Swaps in a nanobody designed against a Helicobacter M67 family metallopeptidase

The target was an M67 family metallopeptidase from Helicobacter: MCLKLSTQHYQALLEHATKDSKLECCGYLLGYSQQNQNILNSIYPMRNAHSFPQTHFAFVPQEQLQVFHHCKSQNLQIIGIYHSHPSSPPIPSKEDLRFAYFEELSFLIISLQYGINLASYRISHNHTREERIEILGNSLR

The starting nanobody, numbered sequentially along its chain, was: QVQLQESGGGLVQPGGSLRLSCAASGTTRPSLIMGWYRQAPGKERELVASIFGPDTARYAESVEGRFTISRDNVKNTLYLQMNSLKPEDTAMYYCRDFERDSWGQGTQVTVSS

Backbone model:
């Protein structure tokens, strides 16, 4: 089980996570699933609507159907969710476990605590499992 | 292949409350996006509330503050708590699974003095 993304996707994630690096950023991972692999096509950045965005994130409710309609029009799926940890390691919080029934989603965390560190997880009601991240270049160099 | 069954509709006086339920069967995997629509006589079907993931909810302006969407992913059941009901809330209410593009049969809500 794996999350696959390009160097361009990686740069887009970092740009969003560092835009206001004291706050958690969040968004959707859009793409498709194949053979227990989530293959990123694009990110869908979202505003963090949480009242304590330094340590928490919440999606803007008014925009949730927009991402769904975007996926339909582009023949994409929501394959995951990403958010940043400005001051903590890339490990799911207790609140992140509320996604336990959506086991097919990649749950990507971008930590800014000691440089840039990425980790991705699949969350089930029984356990949290770290998945491999593959970063693929569009060209060889 | 998912079957959606609404329940909990009925006749209620203005200011009253109802709780609608939508039980999903034919799958054990909850859909990422679920919602409630309603259709009043002579009107188009309109989105009332939707929920993304476990708890990110959106409401039509006409029901915000009065209605609450929620879900139980263990039971694979969607809820709509409707408070402070008004005559204009009278409609057939439908459950929708957005991911699977499936609809329930509907449950009638009638608000009348």
């Amino acid at each position: 089980m794996c999350l696959k993304l390009s160097t361009q996707h990686y740069q887009a994630l970092l740009e969003h996570a560092t835009k206001d690096s004291k706050l958690e950023c969040c968004g959707y991972l859009l793409g498709y699933s194949q053979q227990n692999q989530n293959i990123l096509n694009s990110i869908y950045p979202m505003r963090n609507a949480h009242s304590f965005p330094q340590t928490h994130f919440a999606f803007v409710p008014q925009e949730q159907l927009q991402v769904f309609h975007h996926c339909k029009s582009q023949n994409l799926q929501i394959i995951g969710i990403y958010h940043s940890h400005p001051s903590s390691p890339p490990i799911p919080s207790k609140e992140d476990l509320r996604f336990a029934y959506f086991e097919e989603l990649s749950f990507l965390i971008i930590s800014l605590q000691y440089g840039i560190n990425l980790a991705s997880y699949r969350i089930s009601h029984n356990h949290t499992r770290e998945e491999r991240i593959e970063i693929l270049g569009n060209s060889l160099r | 292949q998912v079957q959606l069954q609404e329940s909990g509709g009925g006749l209620v006086q203005p200011g009253g409350s109802l709780r609608l339920s939508c039980a999903a069967s034919g799958t054990t995997r909850p859909s990422l996006i679920m919602g409630w629509y309603r259709q009043a006589p002579g009107k188009e079907r309109e989105l009332v509330a939707s929920i993304f993931g476990p708890d990110t909810a959106r409401y039509a302006e006409s029901v915000e503050g009065r209605f609450t969407i929620s879900r139980d992913n263990v039971k694979n059941t969607l809820y709509l708590q409707m408070n402070s009901l008004k005559p204009e809330d009278t409609a057939m209410y439908y459950c929708r699974d957005f991911e699977r593009d499936s609809w329930g049969q509907g449950t009638q809500v009638t608000v009348s003095s």

Every structure and binding effect here was predicted by computer, and none was measured.

The first design put arginine in place of the binder's Thr56, a CDR2 residue resting against the target's Phe59 and Pro61. When this swap was modeled, the complex was greatly destabilized. No reliable pose emerged, perhaps because a long, charged side chain fit poorly against that nonpolar spot.

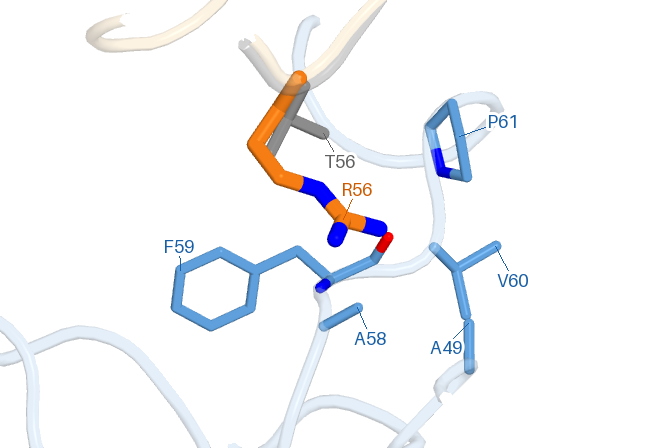
Arginine in place of Thr56, overlaid on the parent's pose near target Phe59 and Pro61, with the old side chain gray, the new one orange and target residues blue. These views use one predicted model apiece and draw its polar contacts as dashes; the text goes by what most predictions agree on, which may be fewer bonds.

Next came arginine in place of Pro30 in CDR1 and glycine in place of Phe52 in CDR2. The proline had touched target Tyr101, and the phenylalanine target Tyr28, Phe59, Gln64 and Ile78. Predicted binding went down, and the binder's placement became uncertain. Removing a well-surrounded aromatic ring was a plausible cause, though the arginine could have contributed.

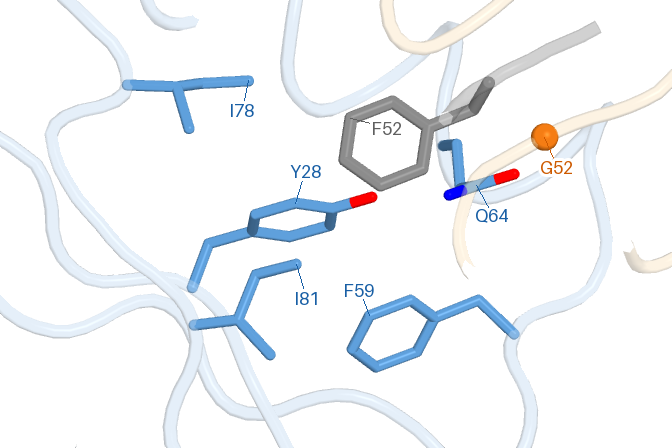
Glycine in place of Phe52, with target Tyr28, Phe59, Gln64, Ile78 and Ile81.

Another design had serine in place of Pro30, valine in place of Ile33 and tyrosine in place of Arg58. These had met target Tyr101, Phe68 and the Pro61–Gln62 pair, respectively. Under these swaps, modeled binding was essentially unaffected, so the parent stayed. Ser30 touched target Phe102, Val33 made no lasting contact, and Tyr58 took over arginine's partners, suggesting that position 58 did not need a charge.

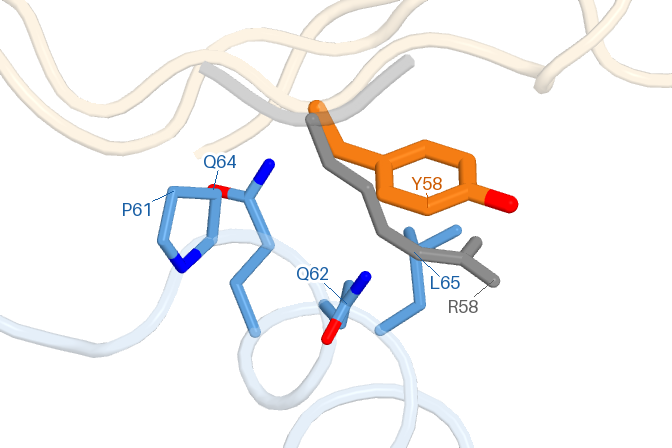
Tyrosine in place of Arg58, with target Pro61, Gln62, Gln64 and Leu65.

Tyrosine then went in place of Pro54, which lay in CDR2 against target Arg98, Phe99 and Phe102. For this variant, expected binding was much weaker than the parent's. It found no dependable pose, and the large, rigid ring may have been hard to accommodate there.

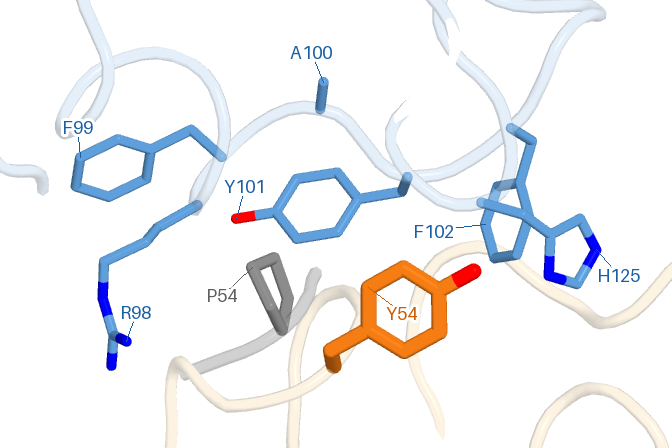
Tyrosine in place of Pro54, with target Arg98, Phe99, Tyr101 and Phe102.

The following design put tyrosine in place of both Leu32, the CDR1 neighbor of target Ile78 and Phe102, and Phe52, with its broad contact around target Gln64. In silico, affinity was on par with the parent's, and neither swap was kept. Tyr32 hydrogen-bonded to target Tyr28 and reached Ile81, Phe99, Phe102 and Leu105, but Tyr52 touched only Gln64 and Leu65. The binder also lost its Ser50 hydrogen bonds and Asp55 salt bridge, so gains and losses may have canceled.

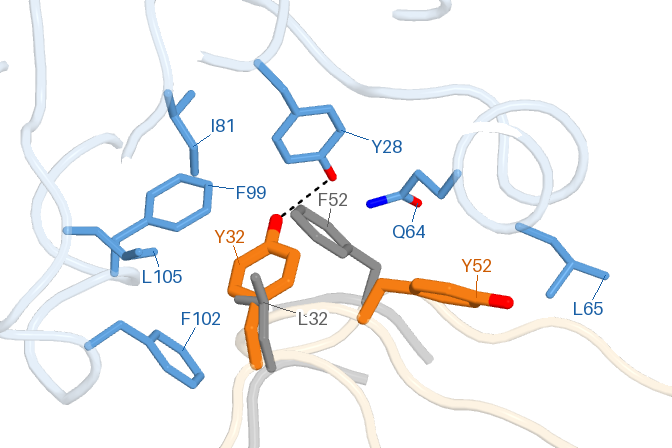
Tyrosines in place of Leu32 and Phe52, with target Tyr28, Gln64, Leu65, Phe99 and Phe102.

Glycine was then tried in place of Ile33, which leaned on Phe68 in a target helix. The model gave greatly improved binding, and this design became the parent. Gly33 only grazed Phe68, but the binder shifted: Leu32 now met that ring, Thr28 hydrogen-bonded to target Glu104, and Arg29 reached target Leu105. Ser50 lost its hydrogen bonds to target Gln64. Removing the side chain probably allowed a better seating, which merely shortening it to valine had apparently not achieved.

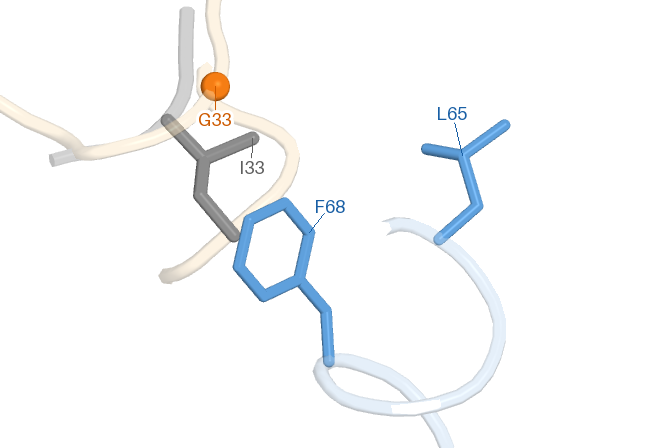
Glycine in place of Ile33, with target Leu65 and Phe68.

The next swap was isoleucine in place of Ser31, a CDR1 residue just brushing target Phe102. When it was modeled, the complex was strongly destabilized. Ile31 made hardly any contact either, while the new Thr28 and Arg29 contacts with the target vanished. The bulky, branched side chain may have disturbed the loop.

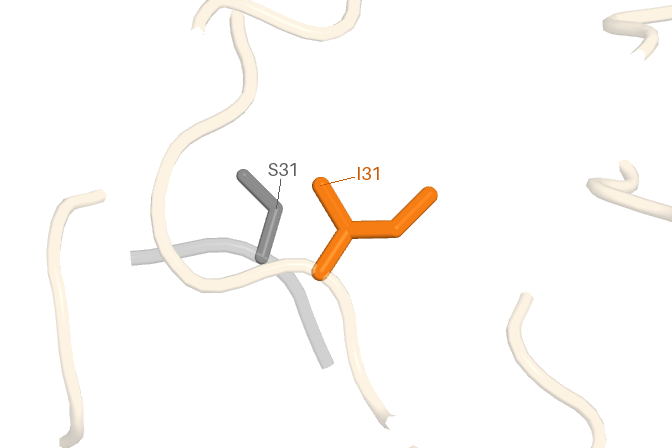
Isoleucine in place of Ser31, with no target residue near enough to be drawn.

Asparagine in place of Gly33, beside target Phe68, was paired with threonine in place of the binder's Phe98, a CDR3 residue lying against target Leu65 and Phe68. Predicted binding dropped steeply, with no trustworthy pose. Refilling the space at 33 or removing the ring from a hydrophobic contact could each have been responsible.

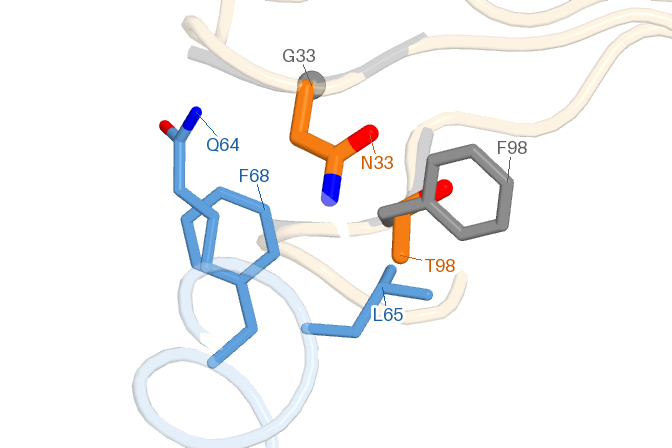
Asparagine in place of Gly33 and threonine in place of Phe98, overlaid on the parent's pose near target Gln64, Leu65 and Phe68.

A CDR2 design had glutamate in place of Gly53, serine in place of Thr56 and tyrosine in place of Arg58. Gly53 had skimmed target Gln64 and Phe102, Thr56 no longer held a steady contact, and Arg58 touched target Pro61. Under these swaps, computed binding was better, and all three were carried forward. Glu53 made backbone hydrogen bonds with target Tyr28 and Gln64, Ser56 hydrogen-bonded to Gln64, and Tyr58 stayed on Pro61. The binder's Arg29 regained a salt bridge to target Glu104. The added polar pairing probably helped, although no swap was isolated.

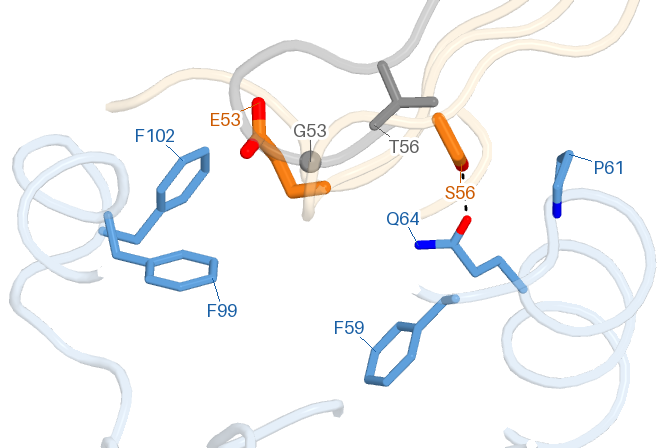
Glutamate in place of Gly53 and serine in place of Thr56, with target Phe59, Pro61, Gln64, Phe99 and Phe102.

Then isoleucine went in place of Ser56 and leucine in place of Tyr58. Both old residues touched target Pro61, and the serine also bonded to Gln64. For this variant, expected binding was far weaker than the parent's. Both replacements still reached Pro61, but isoleucine could not supply the hydrogen bond. Losing that, along with Arg29's salt bridge and Glu53's bond to target Tyr28, likely accounted for the decline.

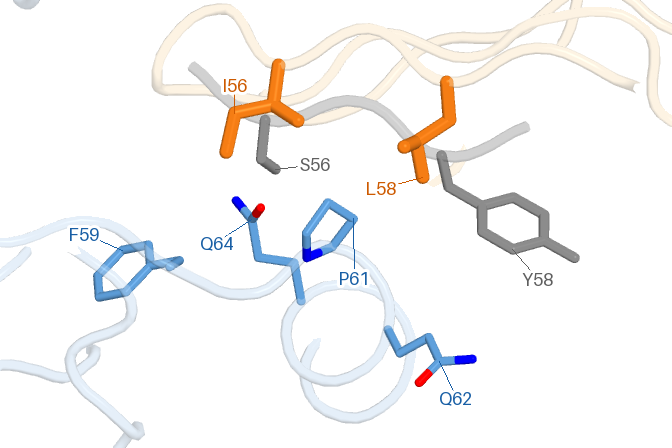
Isoleucine in place of Ser56 and leucine in place of Tyr58, with target Phe59, Pro61, Gln62 and Gln64.

Leucine in place of Pro54 came with glycine in place of Asp55. The proline had rested on target Phe59 and Phe99, while the aspartate scarcely reached target Arg98. In silico, affinity improved, making this the new parent. Leu54 nestled against target Phe57, Arg98 and Phe99, with a backbone hydrogen bond to Arg98, and Glu53 now bonded to target Tyr28 and Gln64 through side chains. Leucine plausibly suited the aromatic surroundings, and Gly55, without steady contacts itself, may have let the loop adjust.

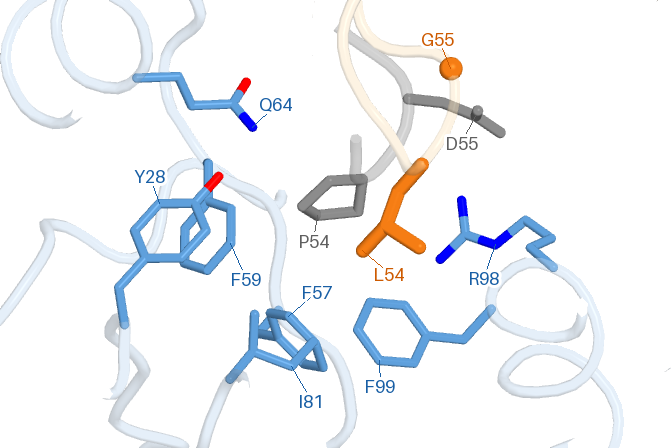
Leucine in place of Pro54 and glycine in place of Asp55, with target Phe57, Phe59, Arg98 and Phe99.

Another design used lysine in place of Arg29, valine in place of Leu32 and tyrosine in place of Leu54. On the target, Arg29 had engaged Phe102 and Glu104; Leu32 had met Phe68, Ile78, Phe102 and Leu105; and Leu54 had touched Phe57, Arg98 and Phe99. The model gave severely impaired binding. Lys29 kept the salt bridge but lost Phe102, Val32 lost Ile78 and Phe102, and Tyr54 lost Phe57 and the backbone bond. Poorer packing at any of these sites could have mattered.

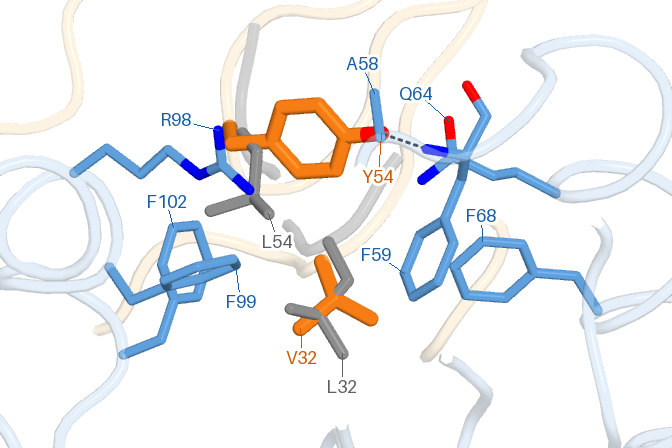
Valine in place of Leu32 and tyrosine in place of Leu54, with target Phe68, Arg98, Phe99 and Phe102.

Aspartate then went in place of both Leu54 and Gly55, with proline in place of Ala57. Only the leucine, in its niche by target Phe57 and Phe99, had made substantial contact. When these swaps were modeled, the complex was heavily destabilized. Asp54 hydrogen-bonded to target Gln64, which Glu53 stopped doing, and lost Phe57 and Arg98. Asp55 and Pro57 added no real contact. Charge in a largely hydrophobic niche was probably costly, though proline may also have strained the loop.

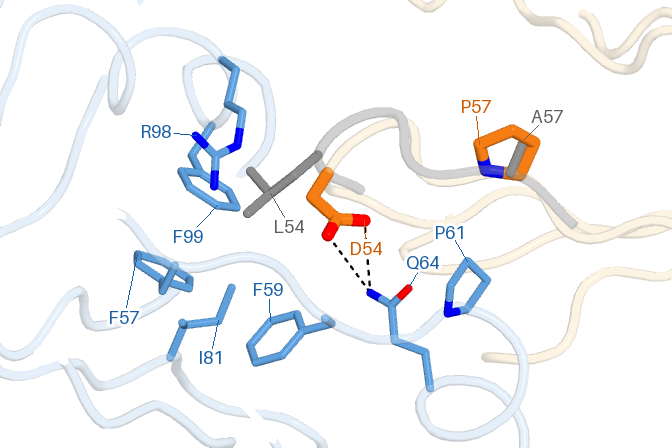
Aspartate in place of Leu54 and proline in place of Ala57, with target Phe57, Pro61, Gln64, Arg98 and Phe99.

Threonine in place of Leu32 was combined with tyrosine in place of Phe52. The leucine had filled the patch around target Phe68 and Phe102, and the phenylalanine now lay along target Pro61, Gln64, Leu65 and Phe68. Predicted binding fell sharply, leaving no convincing pose. Since Tyr52 had been tolerated earlier, albeit with a different partner swap and pose, the small, polar threonine was the likelier cause.

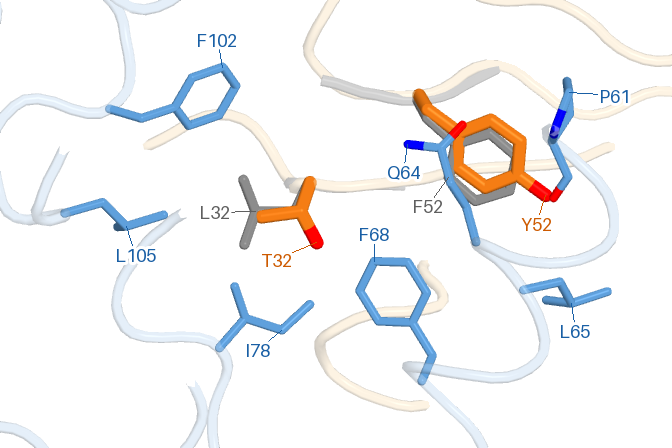
Threonine in place of Leu32 and tyrosine in place of Phe52, overlaid on the parent's pose near target Leu65, Phe68, Ile78 and Phe102.

Arginine was tried in place of Ser56, which bonded to target Gln64, alongside serine in place of Tyr58, which covered target Pro61 and Gln62. Under these swaps, modeled binding was worse. Arg56 only brushed the target, Ser58 kept just Pro61, and Glu53 lost its side-chain hydrogen bonds. New contacts between Leu54 and target Phe59 apparently did not compensate.

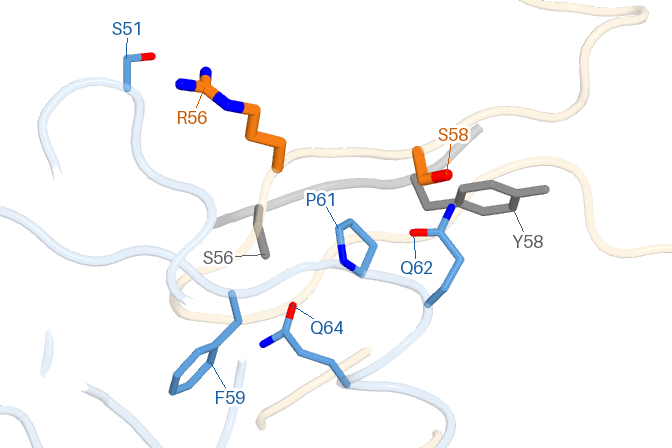
Arginine in place of Ser56 and serine in place of Tyr58, with target Phe59, Pro61, Gln62 and Gln64.

The best design overall carried Gly33, Glu53, Leu54, Gly55, Ser56 and Tyr58. It had a confidently modeled interface and was predicted to bind far better than the starting nanobody: QVQLQESGGGLVQPGGSLRLSCAASGTTRPSLGMGWYRQAPGKERELVASIFELGSAYYAESVEGRFTISRDNVKNTLYLQMNSLKPEDTAMYYCRDFERDSWGQGTQVTVSS

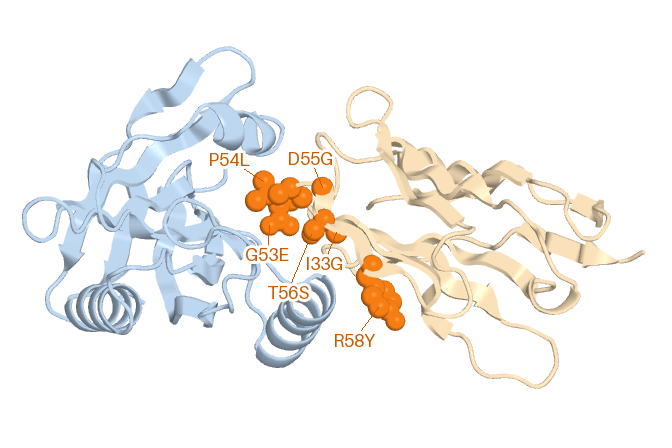
The final complex, with the target pale blue, the binder pale orange and side chains that differ from the start as orange spheres.

Against this target, the predictions favored hydrophobic packing supported by a few polar contacts. The binder's Leu32 covered target Phe68, Ile78, Phe102 and Leu105, its Phe52 and Phe98 lay along the helix bearing Leu65 and Phe68, and its Leu54 fitted beside target Phe57 and Phe99. Glycine at 33, the only gain traced to a single swap, seemed to make room for this arrangement. Glu53 and Ser56 supplied hydrogen bonds to target Gln64, with Glu53 also reaching Tyr28, while Tyr58 covered target Pro61 and Gln62. The binder's Arg29 and Asp101 formed salt bridges to target Glu104 and Lys72.

The predictions argued most directly against isoleucine at 31 or 33, tyrosine at 54 and arginine at 56. Less certainly, because those swaps came in groups, they disfavored shrinking 32, 52, 58 or 98, or putting aspartate at 54 or isoleucine at 56.